# Tuning a minibinder against a Komagataeibacter peptidase-domain protein

The target is a Peptidase S24/S26A/S26B/S26C domain-containing protein from Komagataeibacter, possibly just one domain of it.

Target sequence: MREEIRQAREIVQYAMDKTGKDPTNLARLAGVVPSTLTRLMGDNPTSAPTYKTIMAVMAAAGIMDVLRSNMQEASKRVPLYGDVGAGQRITRVDGDTPLEFVDAPLWAEAGTCALIVKGDSMFPAYWEGDIIYFDKGNMIPFEDALYRECVVALDTDELYLKQVTPGIAPGTATLVSYNASPIRDVVARWVSPVTFVDRRFRK

Starting binder, 77 residues: FFEELEKYAKDEETKIFLKVLEFFVRELEKEEEALEKGKDKEREETIREMRSYINELYYVLWVKTGKLALRYKRRRR

Structure prediction before any mutation:
Amino acid sequence: MREEIRQAREIVQYAMDKTGKDPTNLARLAGVVPSTLTRLMGDNPTSAPTYKTIMAVMAAAGIMDVLRSNMQEASKRVPLYGDVGAGQRITRVDGDTPLEFVDAPLWAEAGTCALIVKGDSMFPAYWEGDIIYFDKGNMIPFEDALYRECVVALDTDELYLKQVTPGIAPGTATLVSYNASPIRDVVARWVSPVTFVDRRFRK
Amino acid sequence: FFEELEKYAKDEETKIFLKVLEFFVRELEKEEEALEKGKDKEREETIREMRSYINELYYVLWVKTGKLALRYKRRRR
Repeated sequence: MREEIRQAREIVQYAMDKTGKDPTNLARLAGVVPSTLTRLMGDNPTSAPTYKTIMAVMAAAGIMDVLRSNMQEASKRVPLYGDVGAGQRITRVDGDTPLEFVDAPLWAEAGTCALIVKGDSMFPAYWEGDIIYFDKGNMIPFEDALYRECVVALDTDELYLKQVTPGIAPGTATLVSYNASPIRDVVARWVSPVTFVDRRFRK
Repeated sequence: FFEELEKYAKDEETKIFLKVLEFFVRELEKEEEALEKGKDKEREETIREMRSYINELYYVLWVKTGKLALRYKRRRR
């Protein structure tokens, strides 16, 4: 049996146990076609349900409410994906496993994530070890973030922390460092403005 | 990664969240592969939604187990 089918069967079995319903009645409660679940829970399942079907089952069984309750009871925390600095390698923020979770304001946008500052190119505004936050749902063209301090992606997997300013050539930016030379006339794949900075660990 | 987290899943609620996480990660991989074939906005929106839930599950598992970052370093070899 394929791993995804086994995983789906375990999720649906838990939902059946929690609701006290058989596959047919669980499917009706979830608003999905009953054969989807009866086939999965039968002797020889050949396919896993879709992501949306599993979501519907979890919602019907109250599992999503439990997940939401756990999120609401804890302090707001957001994923920390790695470091940011002048050309240092960084974990991609899409699809990667977070290194850990860090505190954030309760009103932080849903896509908010964090990086740790490495190096001193933005000193004294940013110190090595500061935690910076940005919204990965707000990866925008540099023209929409002029004069803001941003996480900047160029042509590589590396992320930079810079102030974005207009370049001399049309369509380009100058990336300003407060403690290093600027990088002139670059084309950024995206920028995302810094939304919060945690400076508590400075000494 | 998931195998190491199972050691710290002490109750049924935590175990089910881990199984859901594993399932969603596999489904995300499938959706990302399909997107490479020249894809639409609806698929991109589904991928963003899946990533959001995956991050929520990572967060809940971190809170319940305290054991997320210890094993991330192995993936970078």

The binder rests mainly on its second and third helices. Helix 2 lays Phe17, Val20, Phe23 and Phe24 on a largely hydrophobic surface that includes target Ile11, Ile54, Met55, Met58 and Leu67. Helix 3 runs from target Tyr51 past target Met71 to target Phe101. All structures and binding outcomes here are computed predictions, not measurements.

## 1. Glu13Phe/Glu22Asp

Applied to the starting design, Glu13Phe/Glu22Asp is predicted to disfavor binding. Both glutamates sit in helix 2, where Glu13 lies against target Val66 and Glu22 hydrogen-bonds to target Gln7. The mutant cannot be placed reliably on the target, so neither its contacts nor the responsible swap can be identified.

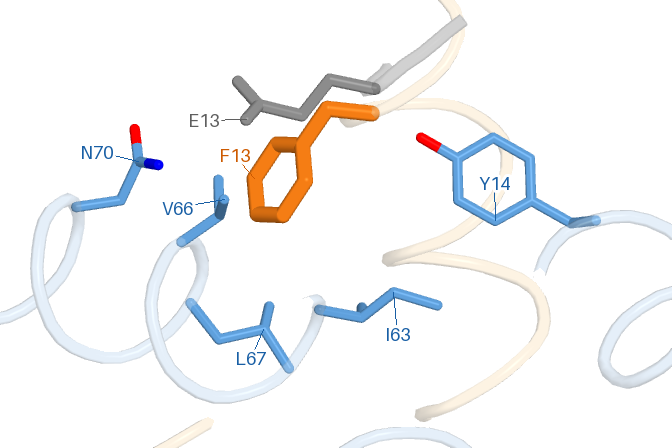
Glu13Phe near target Tyr14, Val66 and Asn70, with the old side chain gray, the new one orange and target residues blue. These views use one predicted model apiece and draw its polar contacts as dashes; a bond that most other predictions lack is treated as absent in the text.

## 2. Phe23Arg

If Phe23Arg is made, the binder is expected to bind worse. Phe23, in helix 2, nestles among target Gln7, Ala8, Ile11 and Ile54. Arginine instead forms a salt bridge with target Glu4 and a hydrogen bond to the backbone of target Pro49, and the binder shifts. These polar links apparently cannot replace the ring's hydrophobic packing.

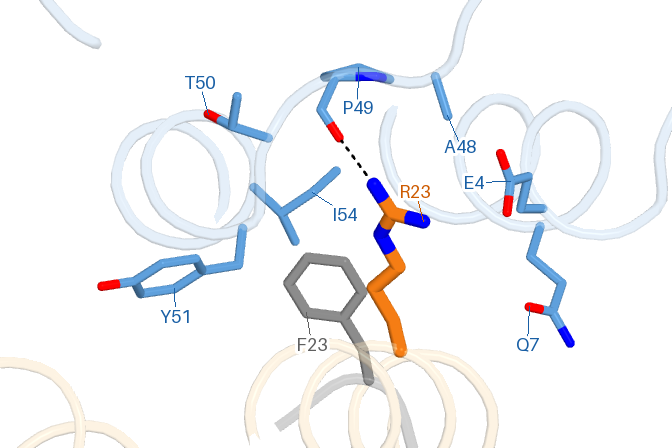
Phe23Arg with target Glu4, Gln7, Pro49 and Ile54.

## 3. Lys19Arg

Given Lys19Arg, the mutant is expected to surpass the starting design in binding. Both side chains form a salt bridge from helix 2 to target Glu10, but arginine's broad guanidinium group may engage the carboxylate better. Nearby, Phe23 gains contact with target Glu4, and Glu22 no longer sits close to the like charge of target Glu3. This mutant becomes the current lead.

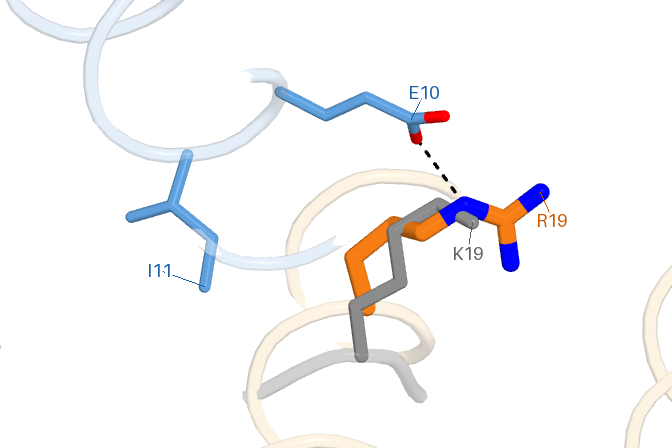
Lys19Arg beside target Glu10 and Ile11.

## 4. Tyr72Thr

What Tyr72Thr does is leave predicted binding about as it was. Tyr72, in helix 4, only grazes target Thr97, and threonine makes no lasting contact. The ring probably contributes little, and the current lead stands.

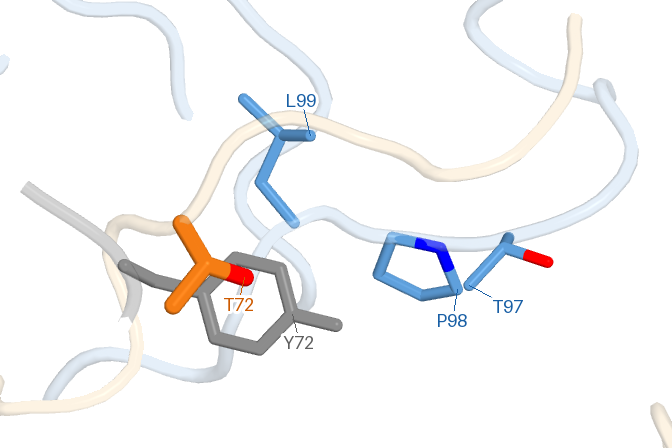
Tyr72Thr near target Thr97, Pro98 and Leu99.

## 5. Glu13Gln/Thr46Glu

The Glu13Gln/Thr46Glu mutant looks like a worse binder than the current lead in the prediction. Gln13 stays against target Val66 and adds a hydrogen bond to target Asn70. In helix 3, Glu46 keeps threonine's contact with target Tyr51 and adds a salt bridge to target Lys52. These gains do not explain the decline, and neither swap can be singled out.

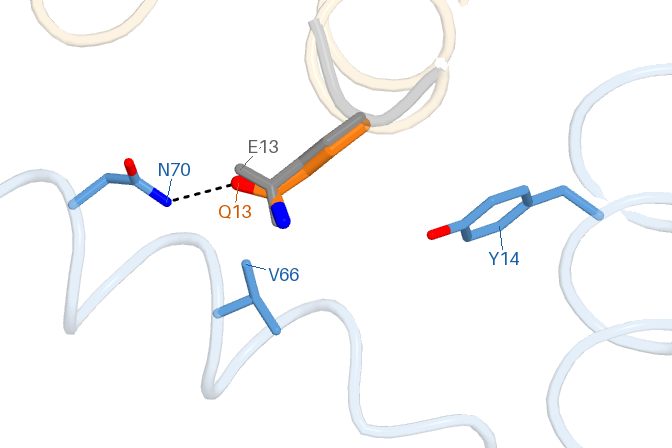
Glu13Gln with target Tyr14, Val66 and Asn70.

## 6. Glu49Phe

Applied to the current lead, Glu49Phe is predicted to disfavor binding. Glu49, in helix 3, both rests on target Tyr51 and hydrogen-bonds to it. Phenylalanine touches target Tyr51 and Met55 but cannot make that bond. The binder shifts, and Tyr59 loses its hydrogen bond to the backbone of target Arg77. The bulky ring may be what unsettles the fit.

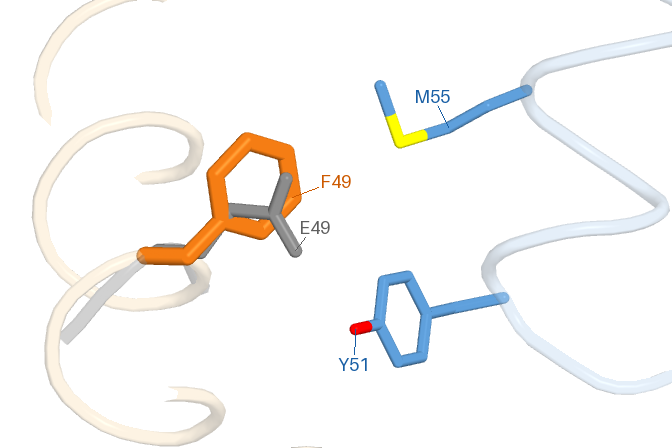
Glu49Phe beside target Tyr51 and Met55.

## 7. Val63Asp

If Val63Asp is made, the binder is expected to bind about equally well. Both residues, late in helix 3, lie against target Ala74. Tolerance of a charge suggests that this spot is partly exposed to solvent. Val63 stays.

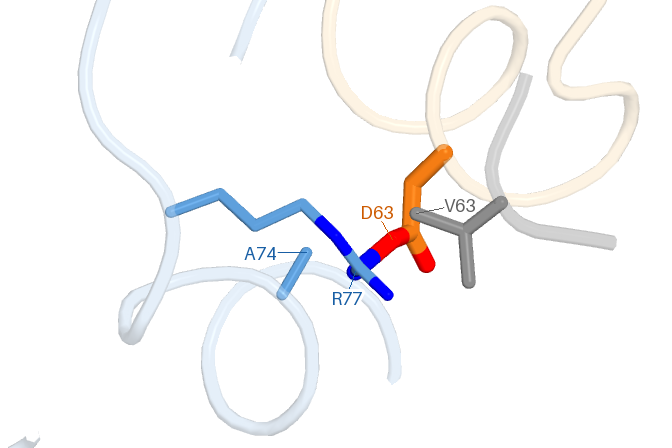
Val63Asp near target Ala74 and Arg77.

## 8. Arg75Lys

Given Arg75Lys, the mutant is expected to roughly equal the current lead in binding. Arg75, in the binder's tail, merely brushes target Asp83, Arg89, Thr91 and Leu99. Lysine keeps the charge without holding any contact, so those glancing touches seem dispensable. The swap is not kept.

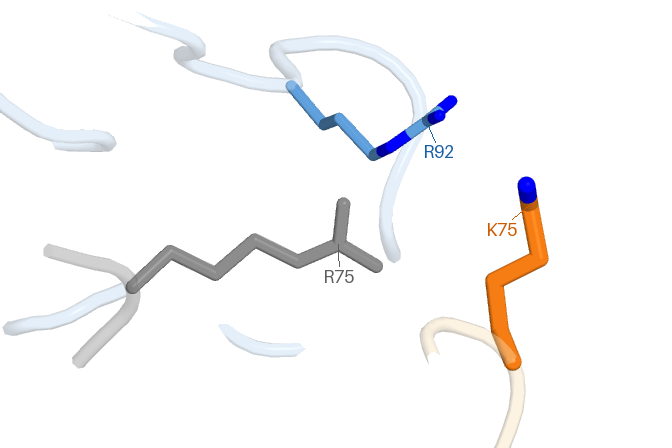
Arg75Lys near target Arg92.

## 9. Tyr72His

What Tyr72His does is leave predicted binding essentially unchanged. Histidine, like threonine before it, gives up the faint touch on target Thr97. This again suggests a peripheral position, and Tyr72 remains.

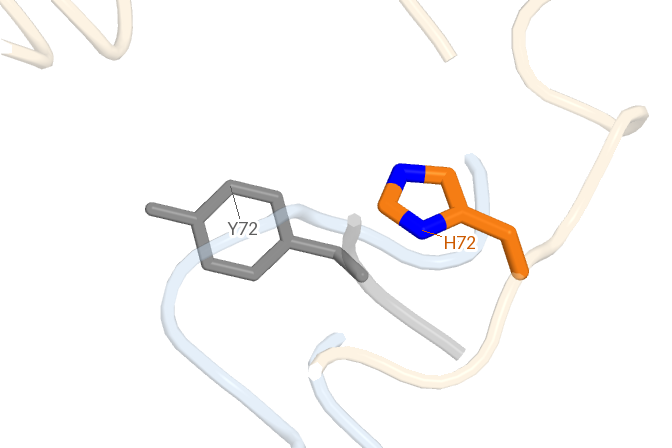
Tyr72His, with no target residue close enough to be drawn.

## 10. Phe17Trp/Glu22Asp

The Phe17Trp/Glu22Asp mutant is modelled as a worse binder than the current lead. Phe17 sits on target Val66 and Leu67. The larger tryptophan keeps target Leu67 but leaves target Val66 for target Met58, Ile63 and Met64, and the binder moves. Asp22 hydrogen-bonds to target Gln7 but lies near the negative charge of target Glu3. Either ring size or repulsion could be responsible.

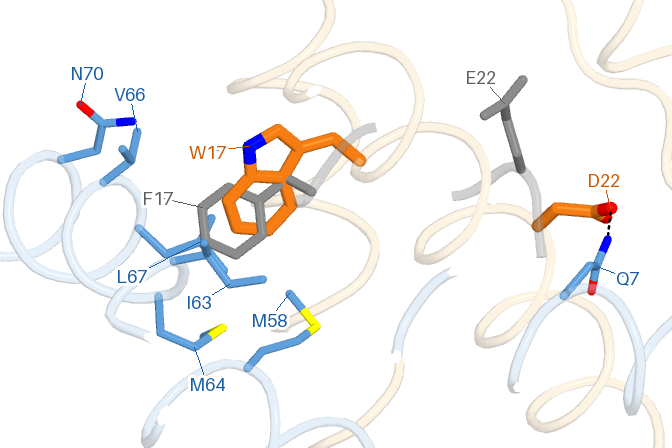
Phe17Trp/Glu22Asp with target Gln7, Met58, Ile63, Met64, Val66 and Leu67.

## 11. Leu68Lys

Applied to the current lead, Leu68Lys is predicted to be binding-neutral. Leu68, in the loop after helix 3, touches target Glu100. Lysine could in principle pair with that acid, but it settles on no target residue. Leu68 is retained.

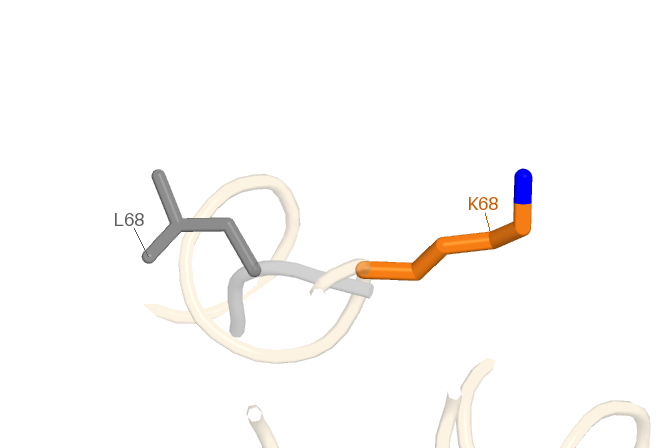
Leu68Lys, with no target residue near enough to be shown.

## 12. Glu22Met

If Glu22Met is made, the binder is expected to bind about as well as before. Methionine rests on target Gln7 just as glutamate does, so the negative charge appears unnecessary for that contact. The current lead is unchanged.

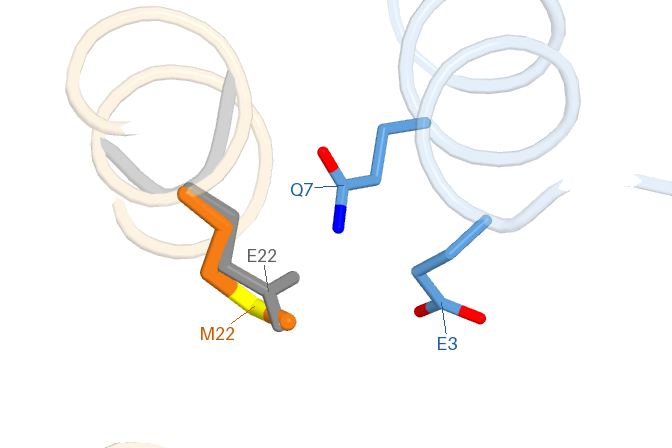
Glu22Met beside target Glu3 and Gln7.

## 13. Phe17Tyr/Phe23Ile

Given Phe17Tyr/Phe23Ile, the mutant is expected to fall short of the current lead in binding. Tyr17 leaves target Val66 and Leu67 for target Met58 and Ile63, hydrogen-bonding to the latter's backbone. Ile23 touches only target Gln7, whereas phenylalanine also reaches target Glu4, Ala8, Thr50 and Ile54. The binder shifts as well. Lost packing at position 23 would fit the Phe23Arg result, though Tyr17 may also contribute.

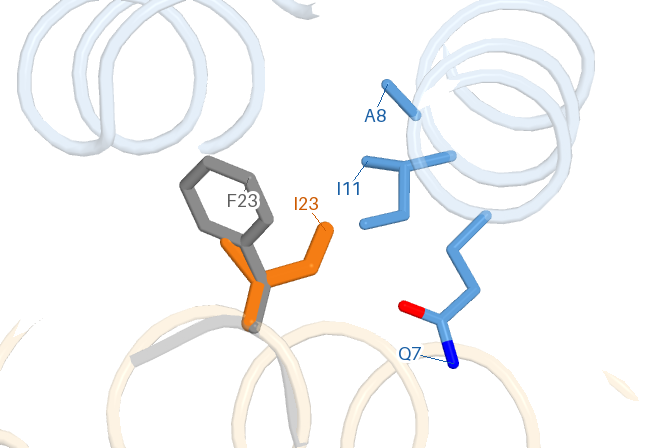
Phe23Ile with target Gln7, Ala8 and Ile11.

## 14. Glu27Met

What Glu27Met does is boost predicted binding. Glu27, in helix 2, lies against target Tyr51, whereas methionine only skims target Pro49 and Tyr51. Elsewhere, Ile16 gains contact with target Ile11. Direct packing at position 27 does not explain the gain, but removing a negative charge from a helix that faces target Glu3 and Glu4 may help. The current lead now carries Arg19 and Met27.

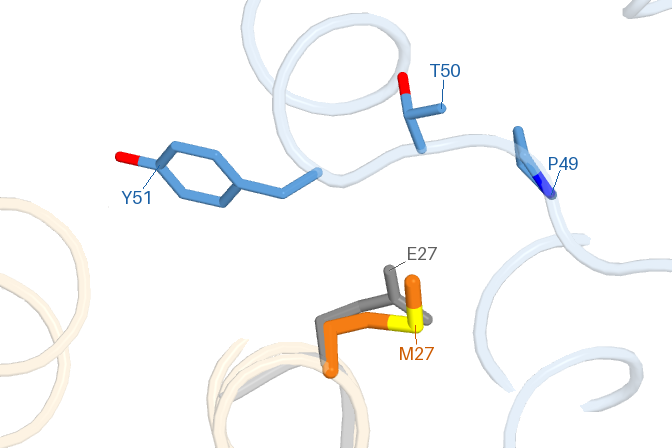
Glu27Met near target Pro49, Thr50 and Tyr51.

## 15. Met50Phe/Arg75Ile

The Met50Phe/Arg75Ile mutant looks like a far worse binder than the current lead in the prediction. Position 50, in helix 3, touches target Tyr51 before and after, while position 75 has no stable contact either way. The contacts leave this large drop unexplained. A rigid ring might fit poorly where flexible methionine sits, but the tail's lost charge cannot be excluded.

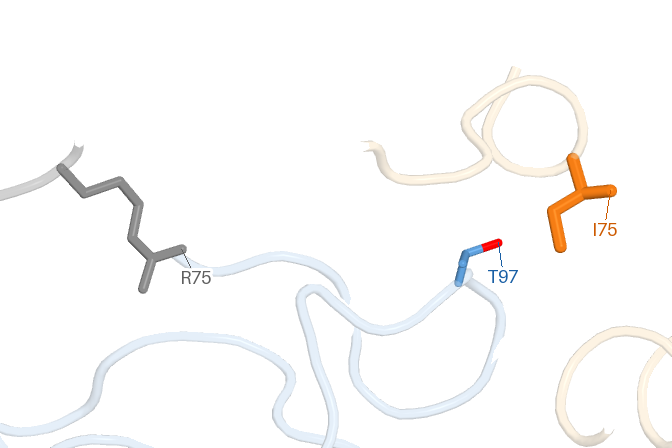
Arg75Ile near target Thr97.

## 16. Glu13Leu/Arg74Tyr

Applied to the current lead, Glu13Leu/Arg74Tyr is predicted to favor binding. Leu13 keeps the contact with target Val66, plausibly a better partner for leucine than for a charged side chain. Position 74, in helix 4, makes no lasting contact as either residue. The binder resettles, bringing Trp62 onto target Pro98, Val63 onto target Arg77, and Tyr59 into a hydrogen bond with that arginine's backbone. Credit cannot be divided between the swaps, and both join the current lead.

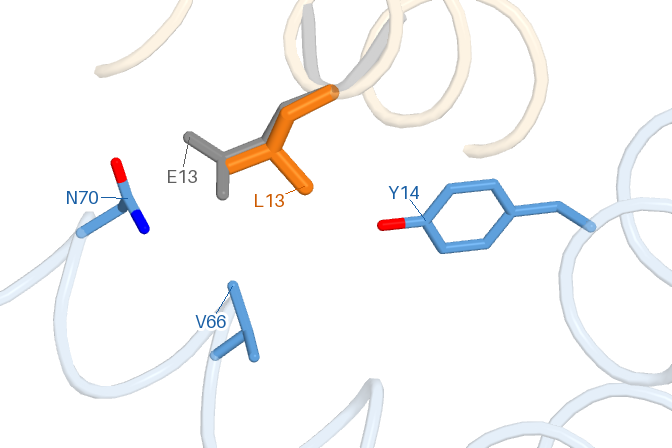
Glu13Leu with target Tyr14, Val66 and Asn70.

## 17. Glu49Arg/Lys67Thr

If Glu49Arg/Lys67Thr is made, the binder is expected to bind about equally well. Arg49 loses the hydrogen bond to target Tyr51 and scarcely touches it, while Thr67, in a loop, gives up lysine's contact with target Thr97. Neither interaction seems essential, suggesting that the Glu49Phe decline involves more than a lost hydrogen bond. The pair is not kept.

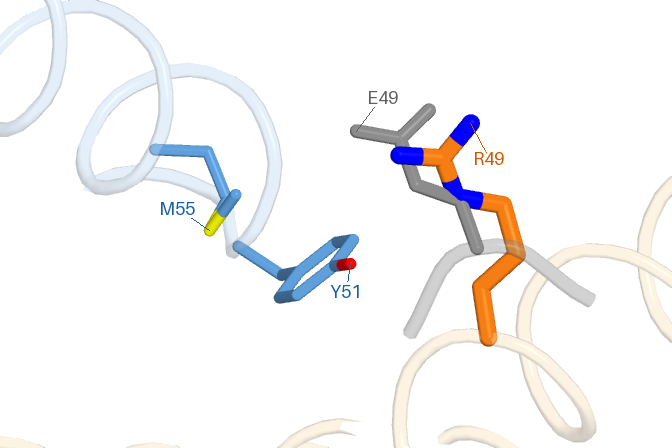
Glu49Arg beside target Tyr51 and Met55.

## What this target wants from a binder

The best design is mutant 16, carrying Glu13Leu/Lys19Arg/Glu27Met/Arg74Tyr. It is predicted to bind far better than the starting design, with a confidently modelled interface.

Final sequence: FFEELEKYAKDELTKIFLRVLEFFVRMLEKEEEALEKGKDKEREETIREMRSYINELYYVLWVKTGKLALRYKYRRR

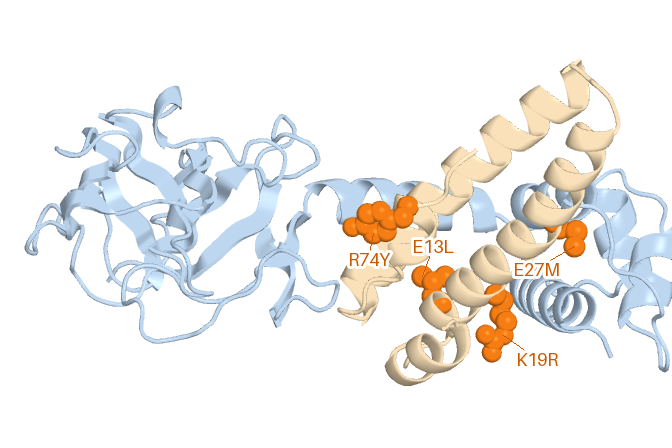
The final complex, with the target pale blue, the binder pale orange and side chains that differ from the start as orange spheres.

The predictions favor a hydrophobic face on helix 2, with Phe23 among target Ala8, Ile11 and Ile54, and Phe17 on target Val66 and Leu67. Val20 and Phe24 complete that face, though neither is varied here. Around it, they favor arginine at 19 opposite target Glu10, uncharged methionine at 27 and, on the evidence of a paired swap, leucine at 13.

Helix 3 supplies Met50 against target Tyr51, along with the untested Tyr53, Tyr59 and Trp62, which extend the interface to target Met55, Ala74 and Phe101. Binder positions 63, 68 and 72 tolerate the polar replacements tried, and position 22 accepts methionine.

The predictions argue most directly against arginine at 23 and phenylalanine at 49. Larger rings at 17, aspartate at 22, isoleucine at 23 and phenylalanine at 13 or 50 also deserve caution, although each appears only in paired swaps. A new hydrogen bond or salt bridge does not guarantee better predicted binding, particularly when it displaces hydrophobic packing.